Q: What stands out about this target's surface?

A: A lone acidic glutamate, set in a strand whose neighbors are mostly nonpolar. A binder has to satisfy it while also covering greasy surface around it and two asparagines nearby.

Q: These are the two chains, each numbered sequentially from its first residue.
Target, EAL domain-containing protein from Paracoccaceae (possibly one domain of it): MYSTEISPVVFNPANRVFEALVTFRENNDIERIPCSLRFPIDATPSQVIPALLRQAREKRKNNRILLVSRLDSATAPRAA
Binder, a nanobody, starting design: QVQLVESGGGLVQAGGSLRLSCAASGRIYSNKYMGWFRQAPGKEREFVAVVSLSGGSTDYAHSVKGRFTISRDNAKNTVYLQMNSLKPEDTAVYYCAVGPLAYLPEAYDYWGQGTQVTVSS

The two are predicted to dock like this:
């Protein structure tokens, strides 16, 4: 089973970013990707949500590359 | 790895004050947030307050604005929550947390054990 879910999108006014957590589910595997993007405060959901999902997919791809390298080294710090 | 230890909880009468502390061990990068969340029995964990480690900006849940103040000691990786004018509805377990996003509890990577705050009427 494969699914993608996005949390409610929240605006962070100090950094002028929209925040969301995107969850990818692949069978029994769950990966939660924290996302943030700069947009004007009056940006619409139709502008922001697709951009956050694209960011999530890119971060997930990069995490999988880094995870393989990290398993070879035994440990790695958690990153945003 | 980061470990977080809350302290300062207890029993206090309505109108009273408490100061919570959150001491962090390990390295916390400046692009992170430290926040306080609380959970009352039978309720979901809710956002209380946050401070940005990059710029020191703060924000609060509407229900606590003007009564609670978050602050940090930059030298010691310690965050405080000064709670004034406490009400019975502030009764909860208070959690300190560190993560890459400010408001979403599910995005926080590290959590403390929690400290109980009980406000009697």
């Amino acid at each position: 089973m494969y699914s993608t879910e996005i949390s409610p999108v929240v605006f962070n006014p100090a950094n002028r970013v929209f925040e969301a957590l995107v969850t990818f589910r692949e069978n029994n595997d769950i990966e939660r990707i924290p996302c943030s993007l700069r947009f004007p405060i009056d940006a619409t959901p139709s502008q922001v949500i697709p951009a956050l999902l694209r960011q999530a997919r890119e971060k997930r791809k990069n995490n999988r590359i880094l995870l393989v390298s990290r398993l070879d080294s035994a440990t790695a710090p958690r990153a945003a | 790895q980061v470990q977080l230890v809350e302290s300062g909880g207890g029993l206090v009468q309505a109108g009273g004050s408490l100061r919570l502390s959150c001491a962090a061990s390990g390295r916390i990068y400046s692009n992170k947030y430290m926040g306080w969340f609380r959970q009352a029995p039978g309720k979901e964990r809710e956002f209380v307050a946050v401070v940005s480690l990059s710029g020191g900006s703060t924000d609060y849940a509407h229900s606590v604005k003007g009564r609670f103040t978050i602050s940090r000691d930059n030298a010691k990786n310690t965050v405080y929550l000064q709670m004034n004018s406490l009400k019975p509805e502030d009764t909860a377990v208070y959690y300190c947390a560190v993560g890459p996003l400010a408001y979403l509890p599910e995005a926080y990577d590290y959590w403390g054990q929690g400290t109980q705050v009980t406000v009697s009427s």

A: The glutamate is E19 of the target. No laboratory measurements are involved: the structures and the effects on binding are all computed predictions. In the starting model, the binder's CDR3 loop lies along E19, A20, L21 and P34, with its backbone at A102 and Y103 hydrogen-bonded to E19. From CDR1, the binder's Y33 reaches the target's N12 and N15. This design is the first reference, and each candidate is judged against the reference of the moment.

Q: Take L101K first. The binder's L101, in CDR3, rests against the target's E19 and P34. What does lysine do there?

A: The swap is predicted to impair binding, so the reference stays. The model finds no dependable placement for K101. A positive charge might seem welcome near E19, but it probably suits the nonpolar P34 poorly.

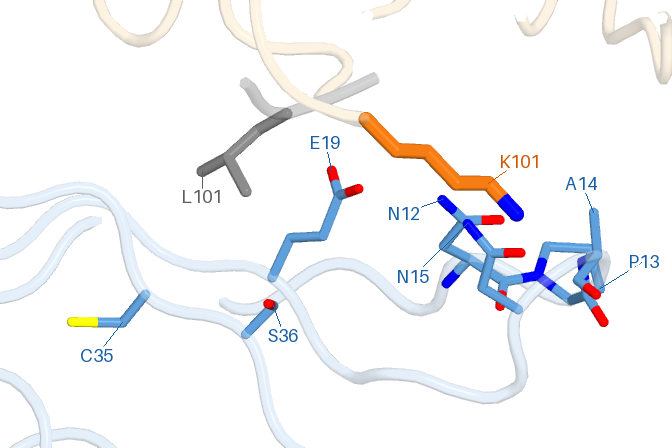
Binder swap L101K, with the old side chain gray, the new one orange and target residues including N12, N15 and E19 blue, laid onto the earlier design's pose. In every panel, a dashed line is a polar contact in that particular model; the description keeps to bonds found in a majority of the models.

Q: And L101Y, at the same position, where leucine touches E19 and P34?

A: Predicted binding is weaker, and leucine is kept. Y101 has no reliably modelled position either. Tyrosine is much larger than leucine and carries a polar hydroxyl; either feature may be a poor match here.

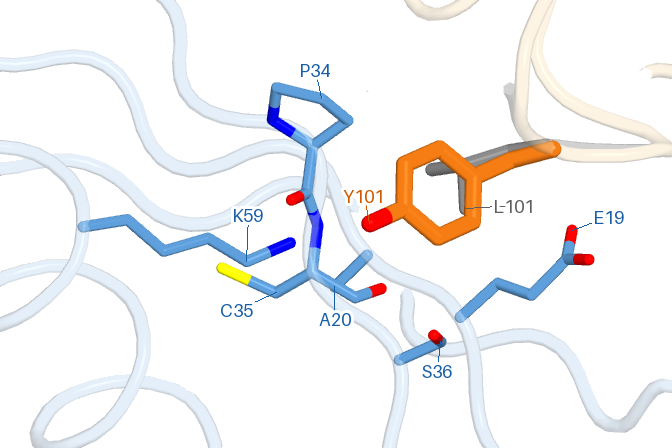
Binder swap L101Y near the target's E19, A20 and P34, laid onto the earlier design's pose.

Q: Now Y103W. The binder's Y103, also in CDR3, has its side chain against the target's V10 and N12, while its backbone hydrogen-bonds to E19. Does a larger aromatic work?

A: Tryptophan is predicted to be harmful, and the reference is unchanged. The interface around W103 is not predicted with confidence. The likeliest reason is size: the bulkier ring system may not fit where tyrosine did.

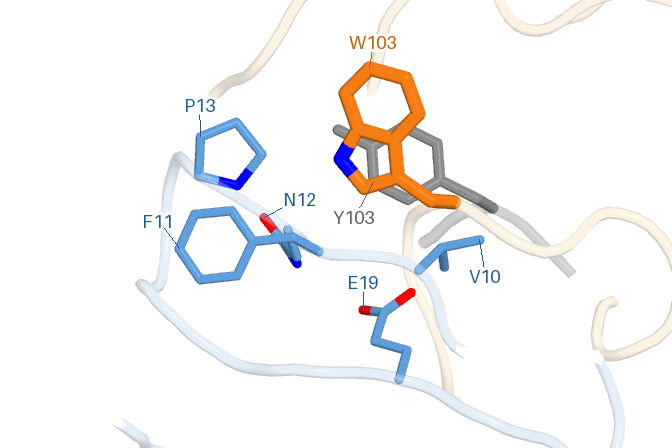
Binder swap Y103W beside the target's V10, N12 and E19.

Q: Next door is L104I. The binder's L104 sits on the target's A20. Leucine and isoleucine have the same size and greasiness, so does the shape matter?

A: It seems to: the swap is predicted to be beneficial, and this candidate becomes the reference. I104 still covers A20 and now also touches E19. Since only the branching differs, a better fit of shape is a reasonable inference.

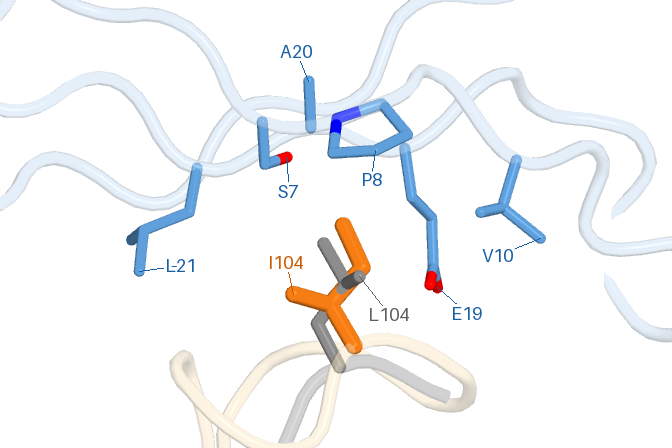
Binder swap L104I beside the target's V10, E19 and A20.

Q: Moving to CDR1, consider Y33L. The binder's Y33 hydrogen-bonds to the target's N12 and N15.

A: This one is predicted to be strongly deleterious, so Y33 stays. L33 has no trustworthy pose. Leucine's side chain cannot hydrogen-bond, which probably leaves the two polar asparagines without a partner.

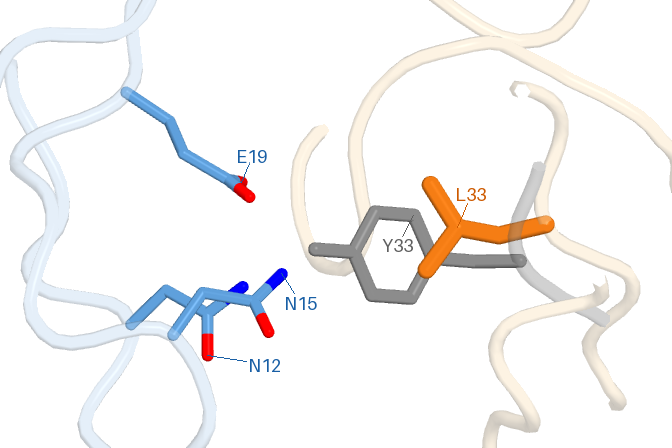
Binder swap Y33L near the target's N12, N15 and E19.

Q: Here is a double swap, Y29E with I104Y. The binder's Y29, in CDR1, has no steady contact with the target; I104 lies on E19 and A20. What happens when both change?

A: Predicted binding is far weaker, and neither swap is carried forward. Neither new side chain is placed with confidence. Tyrosine at 104 may be too large beside A20, but the two swaps were made together, so the blame cannot be divided.

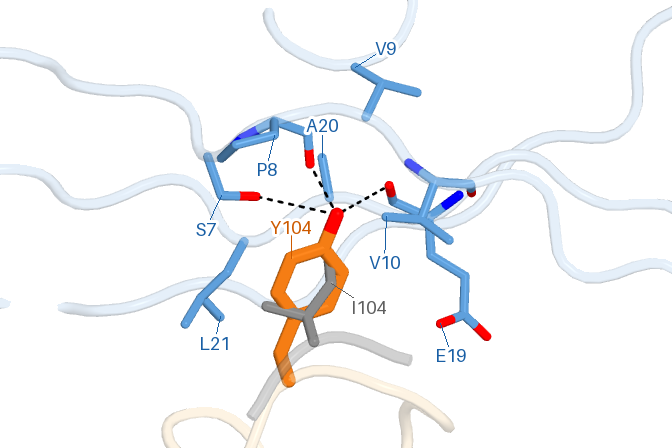
Binder swap I104Y, from the candidate that also carries Y29E, near the target's V10, E19 and A20.

Q: Back to 101, with L101F. Leucine there touches E19 and P34. Phenylalanine is nonpolar and has no hydroxyl, unlike tyrosine.

A: It is nevertheless predicted to impair binding severely, and the reference keeps L101. F101 gets no dependable pose. As phenylalanine is greasy too, the trouble is more likely its large, flat ring than any lack of nonpolar character.

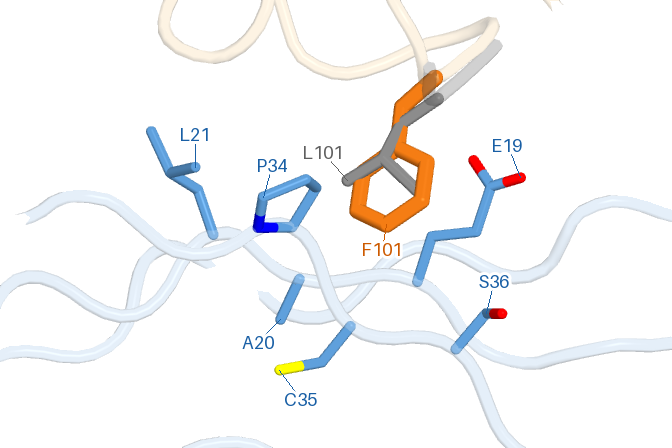
Binder swap L101F near the target's E19, A20 and P34.

Q: What about P100I? The binder's P100 begins this stretch of CDR3 contacts, resting on the target's P34.

A: The swap is predicted to be very harmful, and proline remains. The model cannot settle I100 against the target. Isoleucine is nonpolar as well, so greasiness alone does not seem to be enough; proline's rigid ring, which restrains the loop's backbone, may be what matters.

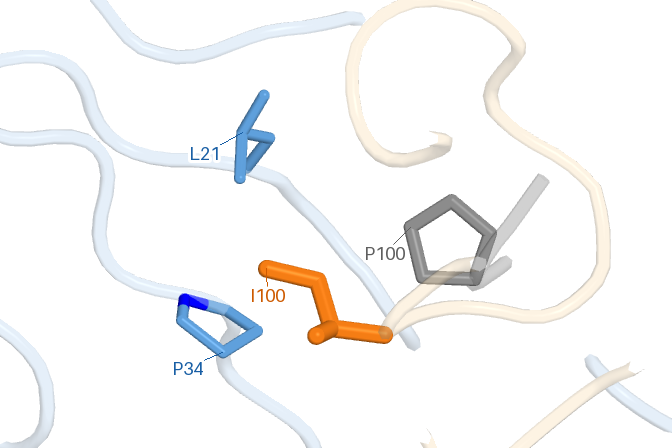
Binder swap P100I near the target's L21 and P34.

Q: Then Y103L. In the current reference, the binder's Y103 touches V10, N12 and P13, and its backbone hydrogen-bonds to E19. Leucine gives up the aromatic ring.

A: Predicted binding is stronger, and L103 joins I104 in the reference. L103 itself touches only N12, though the backbone hydrogen bond to E19 survives. The gains appear in CDR2: S52 hydrogen-bonds to N15, S57 to the backbone of A14, and D59 rests on P13. Perhaps the smaller side chain lets CDR2 come closer.

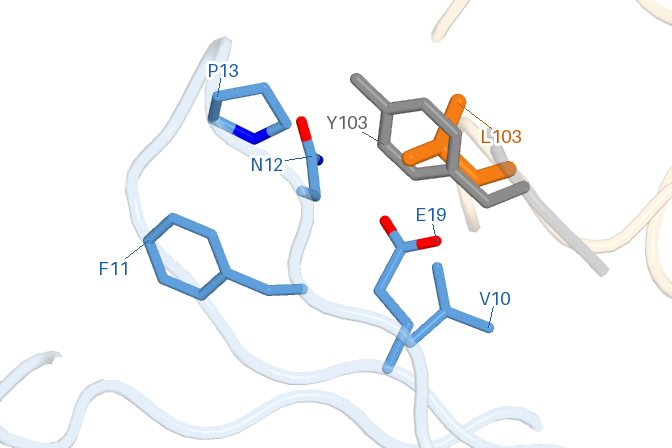
Binder swap Y103L beside the target's V10, N12, P13 and E19.

Q: A102V is a small change. The binder's A102 hydrogen-bonds to the target's E19 through its backbone. Can the loop take a slightly larger side chain?

A: Apparently not: valine is predicted to be highly deleterious, and A102 stays. V102 keeps the backbone hydrogen bond and touches N12, but the hydrogen bonds from Y33 to N12, from S52 to N15 and from S57 to A14's backbone all disappear. The added bulk may shift the binder enough to cost those contacts.

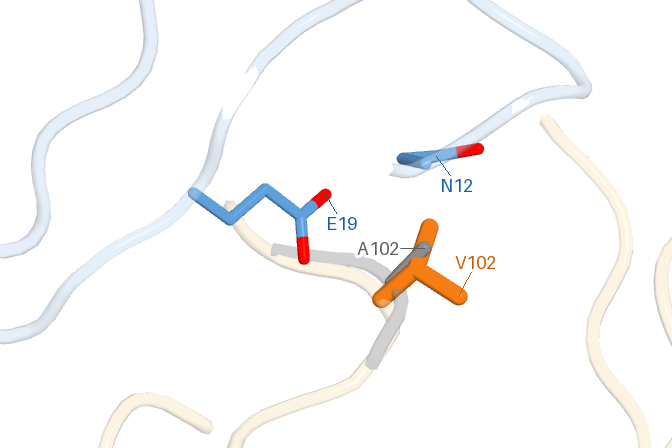
Binder swap A102V beside the target's N12 and E19.

Q: I104L puts leucine back at 104, now next to L103. Isoleucine there touches E19 and A20.

A: The reversal is predicted to impair binding, so I104 is retained. The contacts do not explain this, since L104 touches V10 as well as E19 and A20. It does agree with the earlier result at this position, which also favored isoleucine's shape.

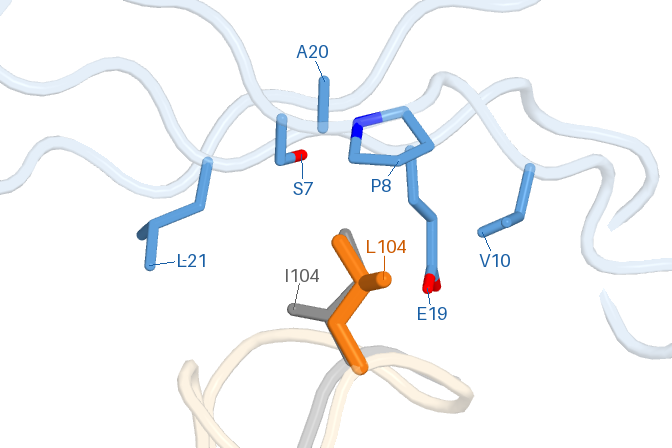
Binder swap I104L beside the target's V10, E19 and A20.

Q: If rings and charge fail at 101, what about something small? L101A trims the leucine that touches E19 and P34.

A: Alanine is predicted to be very harmful too, and leucine holds its place. A101 has no confidently modelled contacts. It is nonpolar but short, so it probably leaves part of the surface near P34 uncovered.

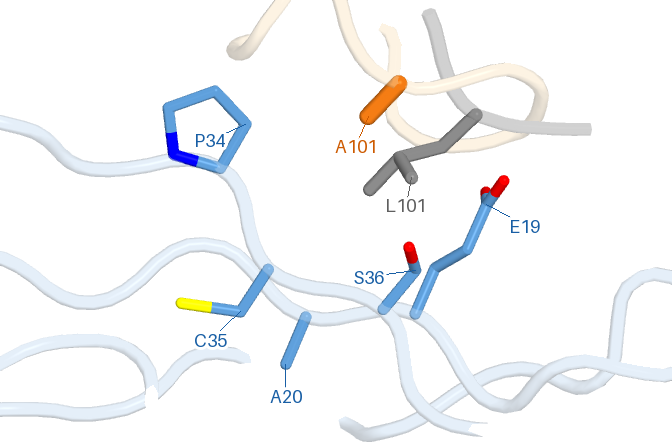
Binder swap L101A near the target's E19, A20 and P34.

Q: Y33D replaces an aromatic with a small acid. The binder's Y33 hydrogen-bonds to N12 and N15 and now also rests against N15.

A: Predicted binding is much weaker, and Y33 is kept. The model gives D33 no steady position. Aspartate can hydrogen-bond, but it is shorter, negatively charged and lacks the ring, so it is probably a poor stand-in.

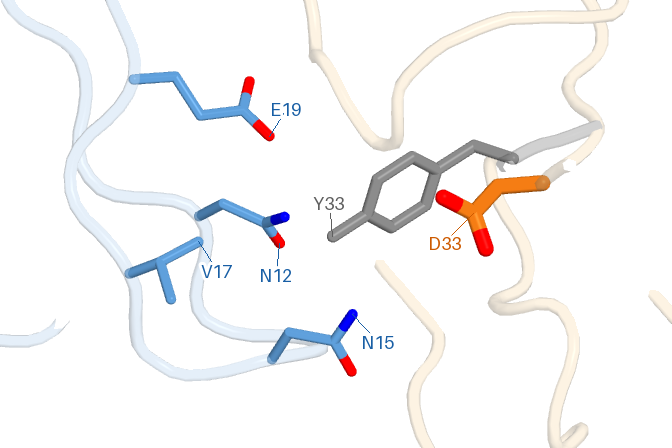
Binder swap Y33D near the target's N12, N15 and E19, laid onto the earlier design's pose.

Q: Would Y33N avoid the charge problem? It offers a neutral polar group in place of the tyrosine that contacts N12 and N15.

A: It is still predicted to be severely deleterious, and the reference does not change. N33 is not placed reliably. With charge removed from the question, the missing size and ring become the likelier cause.

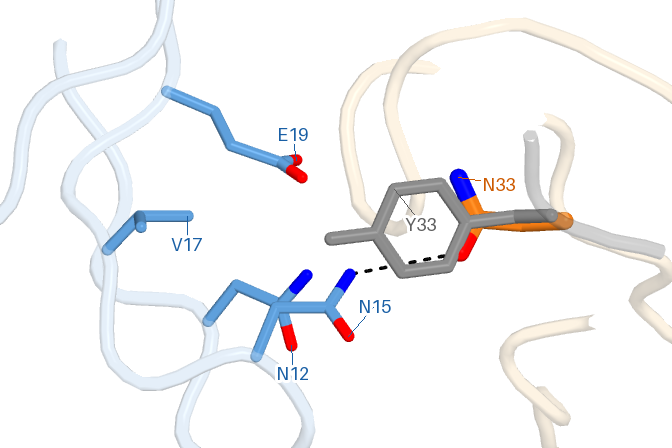
Binder swap Y33N near the target's N12, N15 and E19.

Q: Another pair: K32Y in CDR1 and G55S in CDR2. Neither K32 nor G55 has a steady contact with the target.

A: Together they are predicted to improve binding, and both enter the reference. S55 gains a hydrogen bond to N15, while Y32 still has no steady contact. Serine supplies a polar group that glycine lacks, a plausible source of the gain, but without separate candidates the credit remains shared.

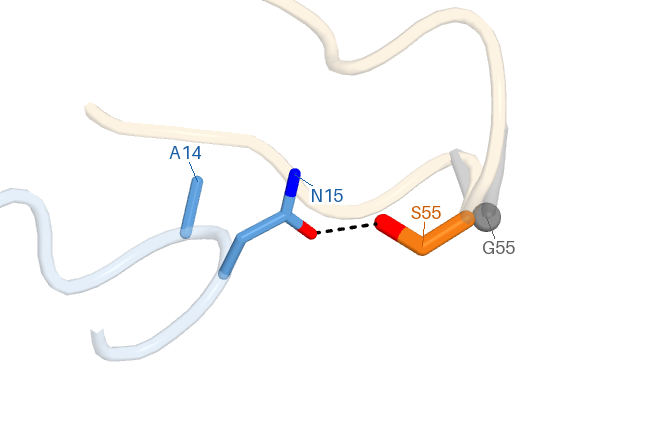
Binder swap G55S, from the candidate that also carries K32Y, near the target's A14 and N15.

Q: And the pair Y33F with L101I? Y33 hydrogen-bonds to N12 and N15 and rests on N15; L101 lies against E19 and P34. Both replacements are close relatives of the originals.

A: Close is not close enough: the pair is predicted to be extremely harmful, and both are dropped. Neither F33 nor I101 has a dependable pose. Phenylalanine keeps the ring but loses the hydroxyl, which may forfeit the hydrogen bonds, though the share due to each swap is unknown.

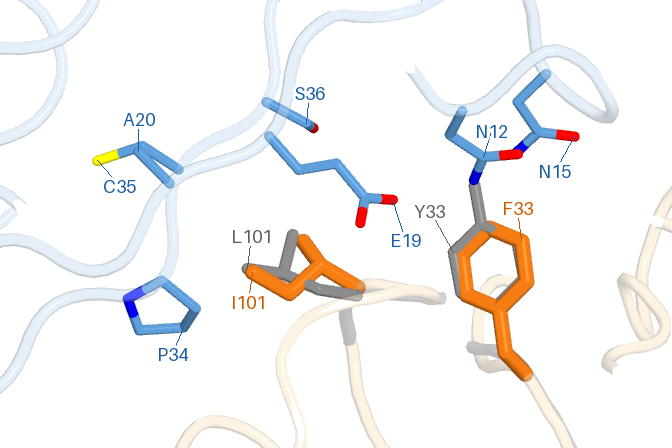
Binder swaps Y33F and L101I near the target's N12, N15, E19 and P34.

Q: D59F lies in CDR2, where the binder's D59 touches the target's P13. Would an aromatic make more of that proline?

A: The swap is predicted to be deleterious, and D59 stays. F59 still rests on P13, so the listed contacts offer no explanation for the loss.

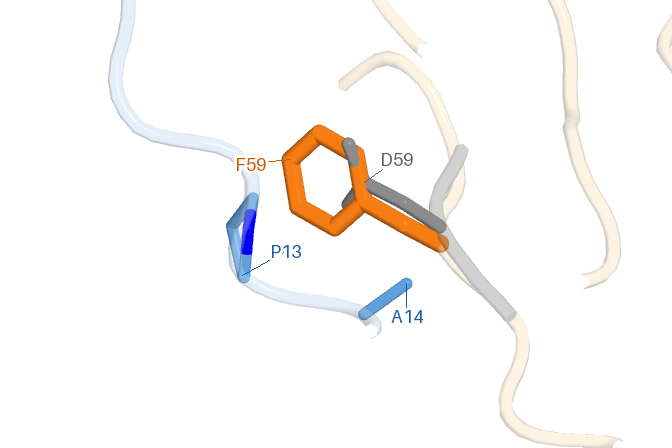
Binder swap D59F near the target's P13 and A14.

Q: P105E changes a CDR3 residue with no steady contact with the target. Does adding a negative charge there matter?

A: It is predicted to be neutral, leaving the reference as it was. E105 makes no steady contact either, which fits the lack of effect.

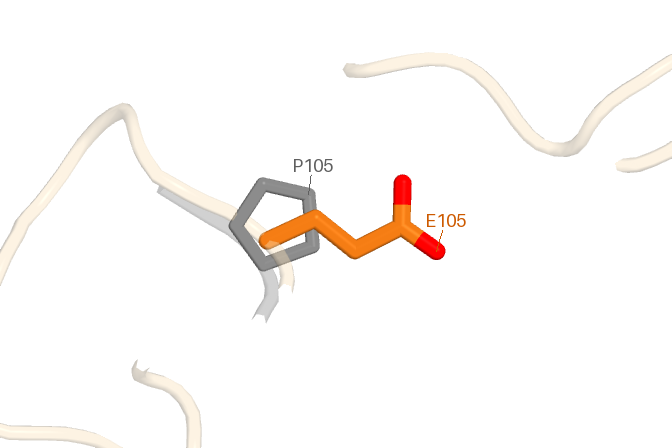
Binder swap P105E, with no target residue close enough to be drawn.

Q: So which design stands as the overall best?

A: The reference carrying K32Y, G55S, Y103L and L104I. Its predicted binding is far stronger than the starting design's, and its interface is modelled with confidence.
Best design: QVQLVESGGGLVQAGGSLRLSCAASGRIYSNYYMGWFRQAPGKEREFVAVVSLSSGSTDYAHSVKGRFTISRDNAKNTVYLQMNSLKPEDTAVYYCAVGPLALIPEAYDYWGQGTQVTVSS

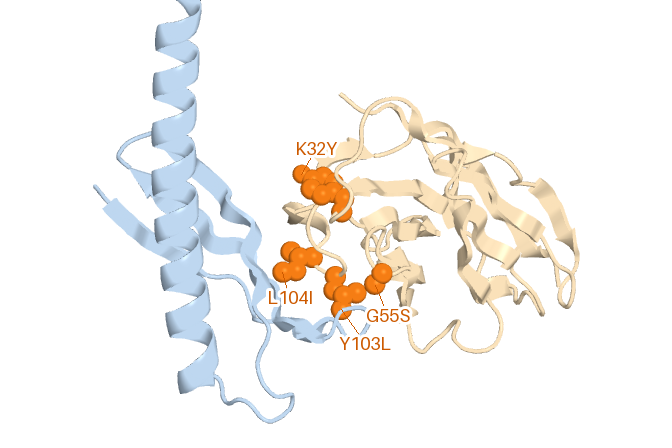
The whole complex, with the target pale blue, the binder pale orange and the changed side chains Y32, S55, L103 and I104 as orange spheres.

Q: What does this target want from a binder?

A: The predictions favor a closely fitted CDR3. At 101 they favor leucine: lysine, tyrosine, phenylalanine and alanine all fare worse, and isoleucine fails in a pair. Proline suits 100 better than isoleucine, and alanine suits 102 better than valine. At 103, leucine is preferred to tyrosine, and tyrosine to tryptophan, so bulk is best avoided there. At 104, isoleucine beats leucine in both comparisons. The backbone of this loop, at 102 and 103, answers E19.

In CDR1, Y33 serves N12 and N15. Leucine, aspartate and asparagine all fail there, which suggests that a ring and a polar group are needed together; phenylalanine's failure is consistent with that, but came alongside L101I. In CDR2, small polar side chains suit the edge near A14 and N15: S52, S55 and S57 all hydrogen-bond there, although S52 and S57 were never varied and S55 arrived with K32Y. Aspartate is preferred to phenylalanine at 59, for reasons the contacts leave open. Position 105, away from the target, appears to tolerate change.